The binder covers a stretch of helices, strands and loops on an ABC transporter ATPase from a Crocinitomicaceae bacterium, a surface where hydrophobic side chains lie beside arginines and exposed backbone.

The target, possibly one domain of the protein: MTSELFPNISLSARLFVYTSNNFLTPTKLEEFSSSLQAFLESWKAHGAMLDASFKLIANRVLLIVVDEKAQTATGCSIDSLNRHLQSSGIDWFSRNWVLHTSSIPTLNGSWDVSDLHDFHEKCRNGTISLDEYTINTNVLTVQEMREKLVQKVSESWHNQML

The starting design, a 67-residue minibinder: SEKERFALILLYNYMGYAIQQKGKPFSEEVLEEAIKENKEELKKHLPIKDEKEIKELFKKAYEKLKQ

A model of the two together, with the target as the first chain:
């Protein structure tokens, strides 16, 4: 499933994950994608172009990859990306909820959303099965994304906190 | 307490994001940034006035999880 994400990009490429506070409509996804593509085409660190691309999944998860072989992202370049995202009209900085599904997960399929507190309570009382799948936003590279972006609750950090 | 447990869950989540953004492994610097950036939300879940106490609590919890 995740092998289709960034198929021609180095496994060591650096990954950033942002999540929106709401599921986005096709129109908002298209408008945002055009705006982000334009930003990334001019995105620089130390005057050099950053080698970056992106993918939107689950209608609210933004993956941005940077291949750092030629130029690494800096604090300033990441700040400029975050300012672009802040100006988008979408809250890409919401992180106190969990996407989960009892179905076979697909990148563009249906995902349930639970508030982070409620998610942990539901896992503790059995309302959410530990066999459900979650999206793990804490992945750092393309390789980690392929291995850990989609995990069962039982394999996730959430289970260690129950 | 349940409030302390949930505050640690939140802090763990914020640390993961901070590590990703900084491109640095766990450190007190990254922990301090995560607490600072999410201070108001953490205060809702903690009856603790002192950020030093919050930091020590999270550091203990993080060390426990790495075992």
């Amino acid at each position: 499933m995740t092998s289709e994400l960034f198929p021609n990009i180095s496994l060591s490429a650096r990954l950033f994950v942002y999540t929106s506070n709401n599921f986005l409509t096709p129109t908002k996804l298209e408008e945002f994608s055009s705006s982000l593509q334009a930003f990334l085409e001019s995105w620089k660190a130390h005057g050099a172009m950053l080698d970056a691309s992106f993918k939107l999944i689950a209608n609210r998860v933004l993956l941005i990859v940077v291949d750092e072989k030629a130029q690494t992202a800096t604090g300033c370049s990441i700040d400029s990306l975050n300012r672009h995202l802040q100006s988008s009209g979408i809250d890409w900085f919401s992180r106190n909820w969990v996407l989960h599904t009892s179905s076979i997960p697909t990148l563009n399929g249906s995902w349930d959303v639970s508030d982070l507190h409620d998610f942990h309570e539901k896992c503790r009382n059995g309302t959410i099965s530990l066999d459900e799948y979650t999206i793990n936003t804490n992945v750092l590279t393309v390789q980690e994304m392929r291995e850990k972006l989609v995990q069962k609750v039982s394999e996730s950090w959430h289970n260690q906190m129950l | 307490s349940e409030k302390e447990r949930f505050a640690l869950i939140l802090l763990y989540n914020y640390m993961g994001y901070a590590i990703q953004q900084k491109g640095k492994p766990f450190s007190e610097e990254v922990l301090e940034e995560a607490i600072k950036e999410n201070k108001e939300e953490l205060k809702k879940h903690l009856p603790i006035k002192d950020e030093k106490e919050i930091k020590e609590l999270f550091k203990k919890a993080y060390e426990k999880l790495k075992q």

All structures and changes in binding here are computed, with none measured. Each step mutates the binder and is compared with the reference, the best design so far.

## Step 1: Positions 12 and 21

What does Y12→F/Q21→M do, when Y12 rests on target W157 and M161, and Q21 hydrogen-bonds to target R14, Y18 and N82?

It is predicted to weaken binding greatly. F12 keeps the tyrosine's contacts, while M21 lies against target F16 and Y18 without hydrogen bonding. Binder Q20 also loses its bonds to target T137 and V139, so the damage probably centres on this polar network.

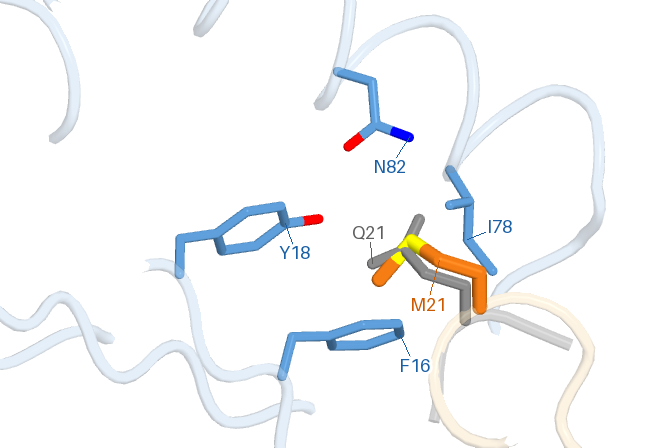
Q21→M near target F16, Y18 and N82, with the old side chain gray, the new one orange and target residues blue. Throughout, dashed lines are the polar contacts of just the one model drawn; a bond that most other predictions lack is treated as absent in the text.

## Step 2: Positions 14 and 20

Y14 hydrogen-bonds to target N96 and touches R95, while Q20 bonds to the backbone of target V17, T137 and V139. How does Y14→H/Q20→W fare?

It scores far below the reference, with no reliable placement on the target. Tryptophan is bulky and cannot both donate and accept hydrogen bonds as an amide does, a plausible cause, though H14 may contribute.

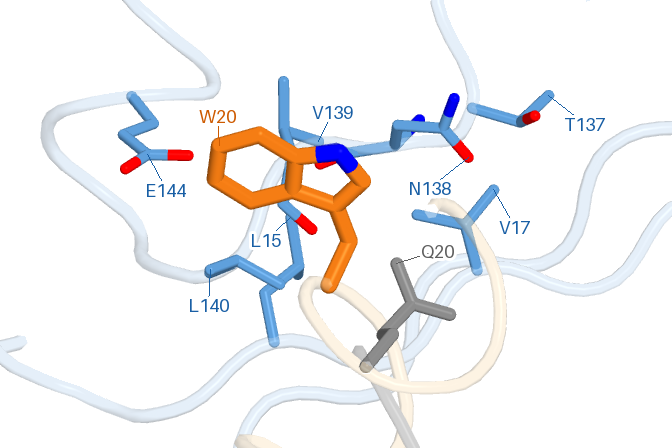
Q20→W overlaid on the reference pose, near target V17, T137 and V139.

## Step 3: Positions 5 and 38

R5 lies against the like-charged target R124 and bonds to the M161 backbone, and N38 bonds to target R95. What follows from R5→Q/N38→D?

The variant is a much poorer predicted binder, and its binding mode is uncertain. Removing a repulsion and offering R95 an acid both look sensible, so the contacts leave this unexplained.

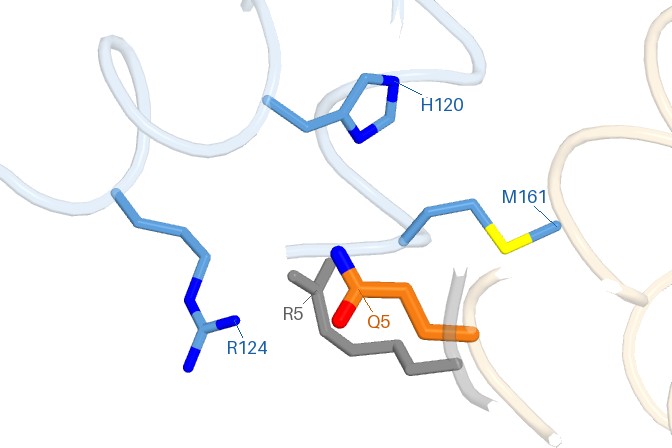
R5→Q overlaid on the reference pose, near target H120, R124 and M161.

## Step 4: Positions 14 and 17

Binder Y14 and Y17 both lean on target R95, and Y14 also bonds to N96. What about Y14→F/Y17→I?

Predicted binding falls sharply, and no dependable pose emerges. Both hydroxyls and one flat ring are gone, and either kind of loss could matter beside an arginine.

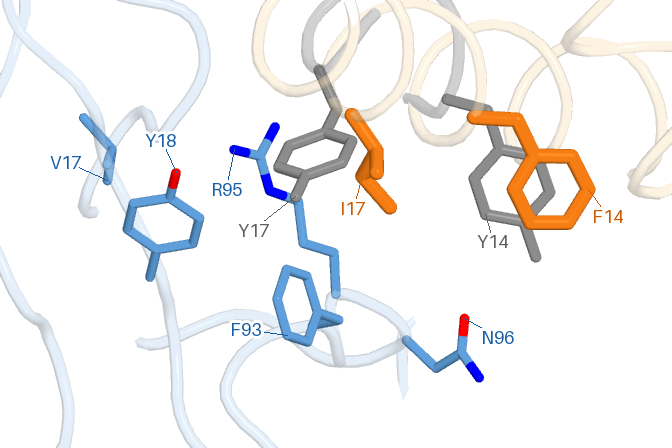
Y14→F/Y17→I beside target F93, R95 and N96.

## Step 5: Positions 6 and 21

How does F6→Y/Q21→S compare, given that F6 sits on target L116 and H117, and Q21 reaches target Y18 and N82?

It scores well below the reference and cannot be positioned with confidence. Serine is probably too short for glutamine's partners, and the added hydroxyl may sit badly near L116.

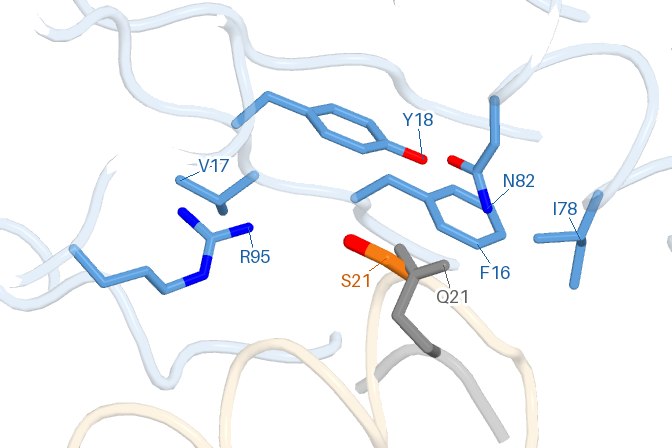
Q21→S near target F16, Y18 and N82.

## Step 6: Positions 17 and 20

With Y17 against target R95 and Q20 bonded to the target's backbone, what comes of Y17→K/Q20→N?

It is predicted to weaken binding severely, leaving the pose in doubt. Lysine brings positive charge toward an arginine, and asparagine shortens the amide's reach. Either could be responsible.

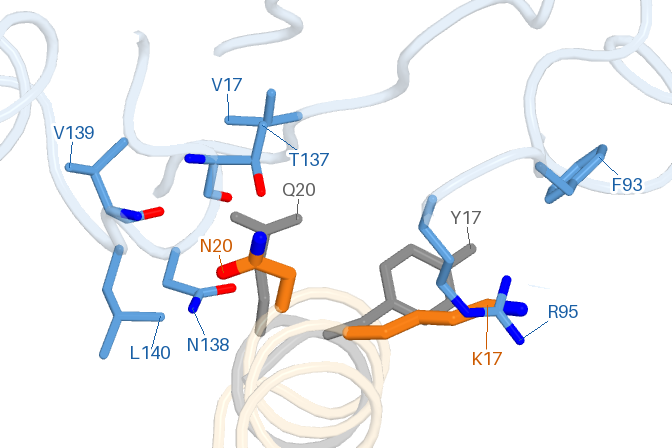
Y17→K/Q20→N overlaid on the reference pose, near target R95, T137 and V139.

## Step 7: Positions 6 and 17

F6→A/Y17→H shrinks the residues covering target L116 and H117, and target R95, respectively. What is the effect?

It scores about level with the reference, which stays. A6 only grazes H117, but binder I9, L10 and H45 now meet that residue, perhaps compensating. H17 lies against R95 and hydrogen-bonds to it, suggesting that a smaller polar ring can serve here.

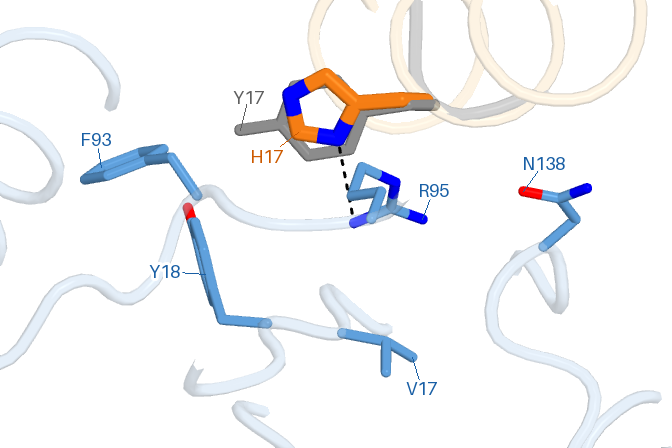
Y17→H beside target Y18, F93 and R95.

## Step 8: Positions 20 and 21

Q20 bonds to the target's backbone, and Q21 to target R14, Y18 and N82. Where does Q20→K/Q21→L lead?

The result is a far poorer predicted binder with no trustworthy pose. Lysine's side chain can only donate hydrogen bonds and leucine's makes none, so the network probably comes apart.

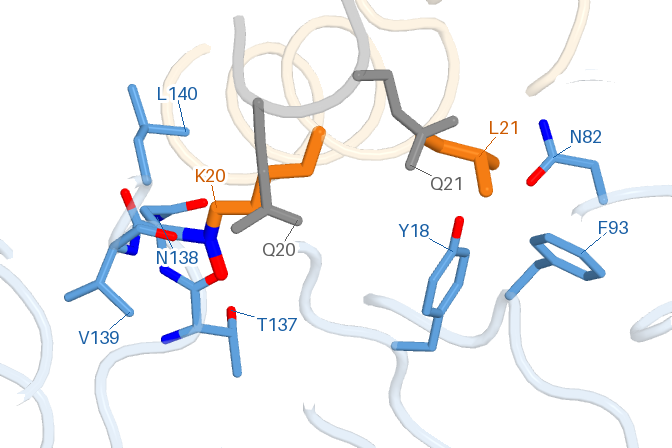
Q20→K/Q21→L near target Y18, N82, T137 and V139.

## Step 9: Positions 9 and 23

I9 nestles among target L116, H120, W157 and M161, while G23, in a binder loop, brushes target R14. What does I9→Q/G23→W bring?

Predicted binding drops steeply, and the complex has no well-defined arrangement. A polar amide in a largely hydrophobic patch is a likely cost, although tryptophan could also strain the loop.

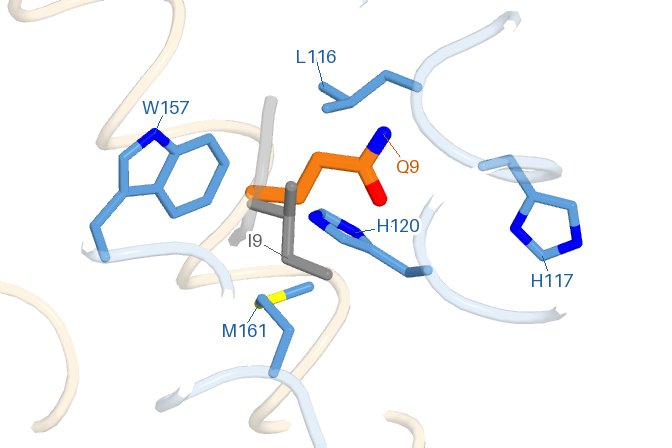
I9→Q among target L116, H120, W157 and M161.

## Step 10: Positions 23 and 65

How about G23→D/L65→H, which alters the glycine near target R14 and a third-helix leucine resting on target Q160 and M161?

It is predicted to strengthen binding, and both mutations enter the reference. D23 forms a salt bridge with R14, while H65 makes no lasting contact. The charge pair is the likelier source of the gain, but neither mutation is tried alone, and binder Q21 also changes partners.

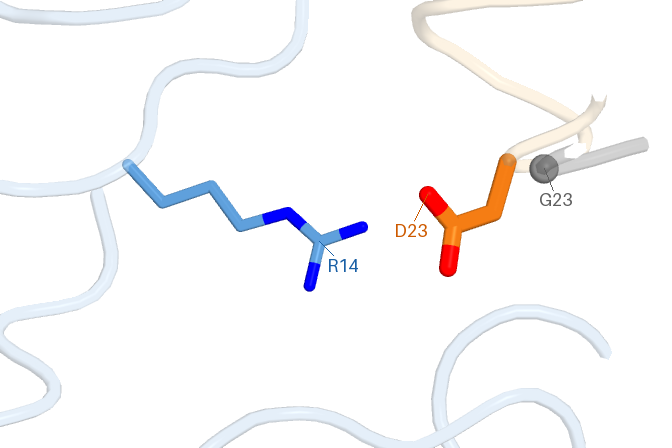
G23→D beside target R14, with the earlier binder overlaid on the variant's pose.

## Step 11: Positions 17 and 38

Y17 still leans on target R95, and N38 now just skims target N96. What happens with Y17→F/N38→D?

This variant scores below the reference. F17 touches target Y18, F93 and R95, D38 finds no stable partner, and binder N13 loses a bond to N96. Since histidine is tolerated in step 7, position 17 may prefer a ring with a polar group, though D38 could be the cause instead.

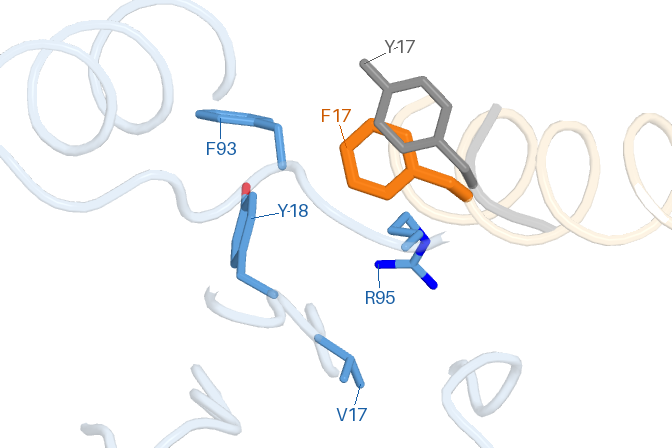
Y17→F beside target Y18, F93 and R95.

## Step 12: Positions 17 and 20

Y17→D/Q20→Y replaces the ring on target R95 and the amide bonded to target V17, T137 and V139. How does it compare?

It is a much poorer predicted binder, with no convincing pose. Aspartate could in principle pair with R95, but it gives up the ring's flat face, and tyrosine probably cannot reproduce Q20's bonds.

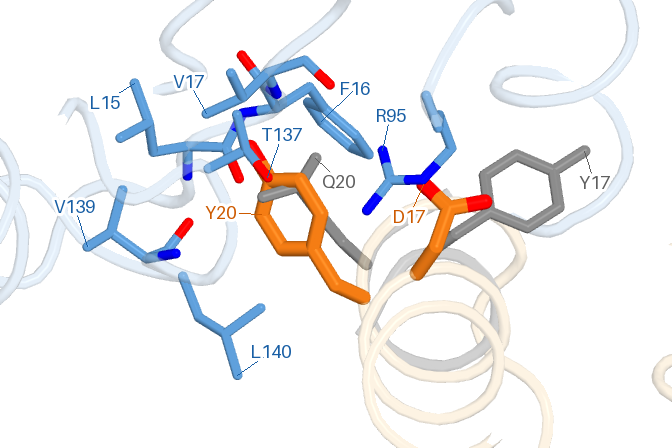
Y17→D/Q20→Y overlaid on the reference pose, near target V17, R95 and V139.

## Step 13: Positions 19 and 46

I19 rests on target L140, and L46, in a binder loop, lightly touches target H117. What does I19→R/L46→F do?

It is a better predicted binder and becomes the reference, so both mutations carry forward. R19 still lies on L140, F46 settles against H117, and binder F6 gains contact with target L116. Fuller coverage around H117 may explain the gain, though R19 may share the credit.

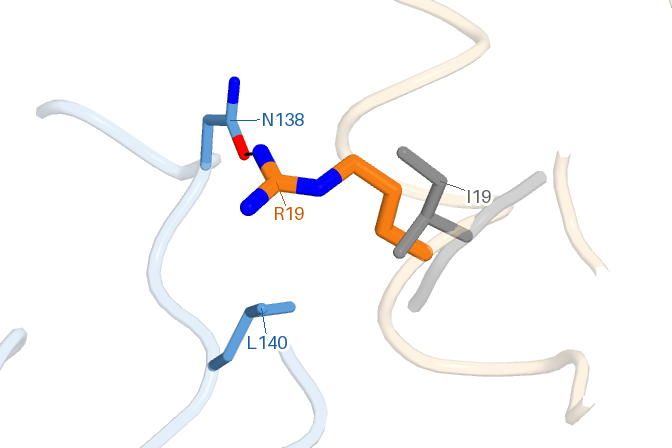
I19→R beside target N138 and L140.

## Step 14: Positions 20 and 22

Q20 bonds to target R14, V17, T137 and V139, whereas K22 has no persistent partner. What is the effect of Q20→N/K22→D?

It is predicted to weaken binding. N20 only skims the site and loses the hydrogen bonds, while D22 also stays unengaged. Being one carbon shorter than glutamine, asparagine apparently lacks the reach.

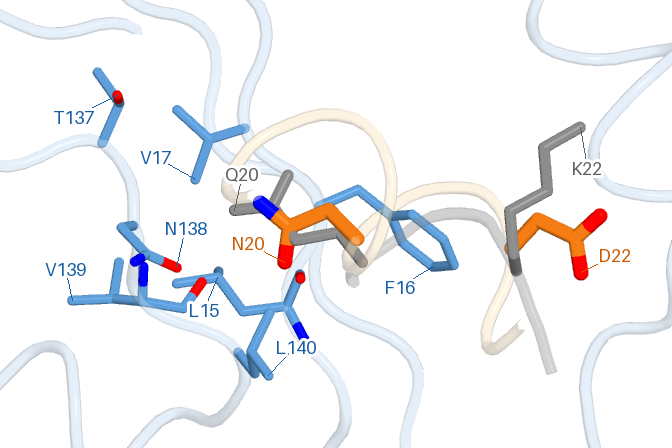
Q20→N/K22→D, with target V17, T137, V139 and L140.

## Step 15: Positions 15 and 20

What if the pairing is M15→A/Q20→N, where Q20 has those same partners and M15 makes no regular target contact?

The variant scores far below the reference. N20 retains the bond to target V139 and contact with L140, but loses V17 and T137. Short reach again fits, and A15 may add to the loss by loosening the binder's own packing.

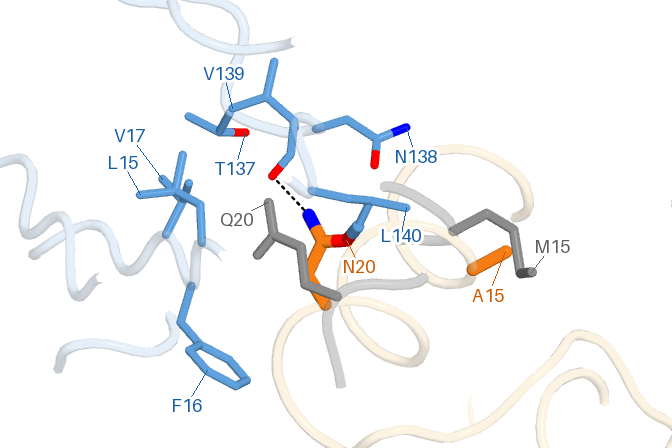
M15→A/Q20→N, with target V17, T137, V139 and L140.

## Step 16: Positions 19 and 45

R19 lies on target L140, and second-helix H45 on target H117. How does R19→Y/H45→L turn out?

It is predicted to weaken binding greatly, and the binder adopts a different pose. Y19 meets target D79, N82, R83 and Q86, while L45 moves to Q160 and M161. These contacts seem a poor exchange for the original fit, and it is unclear which mutation drives the move.

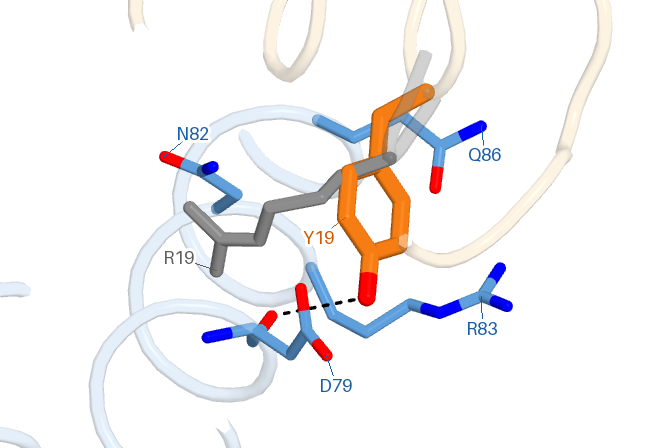
R19→Y near target D79, N82, R83 and Q86, with the earlier binder overlaid on the variant's pose.

## Step 17: Positions 5 and 6

With R5 against target R124 and F6 on target L116 and H117, what does R5→Y/F6→Y give?

It gives a far poorer predicted binder in a shifted pose. Y6 keeps its partners, and Y5 reaches target L116, H120, H158 and M161. Binder I9 loses H120 and M161, and Y12 loses M161, so the new ring may be displacing them. Y6 is also suspect, since it appears in step 5.

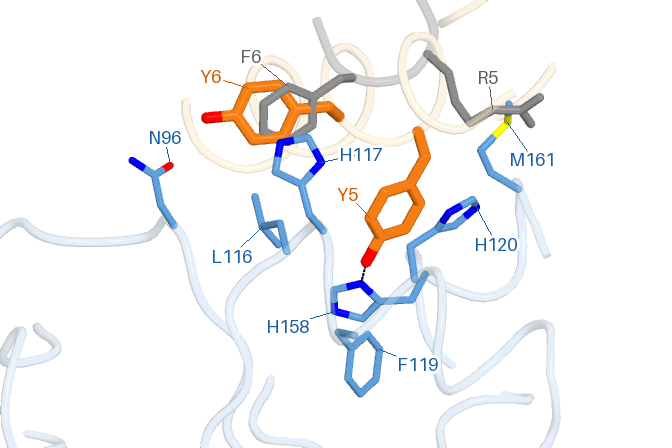
R5→Y/F6→Y near target L116, H117, H120, H158 and M161.

## Step 18: Positions 5 and 12

R5 adjoins target R124, and Y12 covers target W157 and M161. What about R5→M/Y12→V?

Predicted binding is essentially unchanged, and the reference stays. M5 lies against M161, and V12 keeps both of the tyrosine's partners. Modest hydrophobic side chains appear sufficient here, although the two effects could be cancelling.

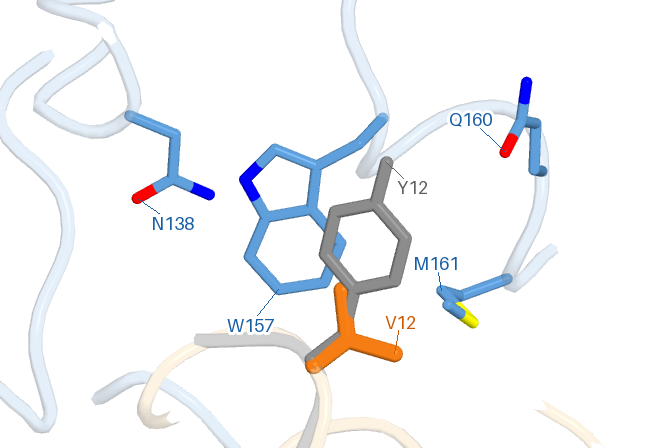
Y12→V beside target W157 and M161.

## What the target wants

The best design comes from step 13 and carries I19→R/G23→D/L46→F/L65→H. It is a far better predicted binder than the start, with a confidently modelled interface.

Its sequence: SEKERFALILLYNYMGYARQQKDKPFSEEVLEEAIKENKEELKKHFPIKDEKEIKELFKKAYEKHKQ

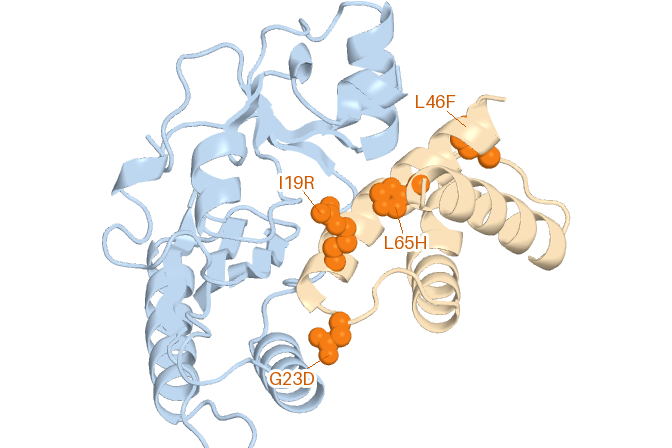
The whole final complex, with the target pale blue, the binder pale orange and side chains that differ from the start as orange spheres.

The predictions favor a binder whose first helix links a hydrophobic patch to a polar site. At the patch, I9 meets target L116, H120, W157 and M161, with a hydrophobic residue at binder position 12 alongside and F6, H45 and F46 covering target H117. In between, binder N13 bonds to the backbone of target R95, and position 17 seems to suit a polar ring, tyrosine or histidine.

At the polar site they favor glutamine at binder position 20, reaching the backbone of target V17, T137 and V139, and at 21, reaching target Y18 and N82. Every variant replacing either scores lower. Aspartate at 23 near target R14 accompanies a predicted gain, though its salt bridge is not among the best design's modelled contacts.

The predictions argue against shortening or enlarging those glutamines, making position 9 polar, putting charge at 17, or placing tyrosines at 5 and 6. Because all mutations come in pairs, these preferences remain inferences.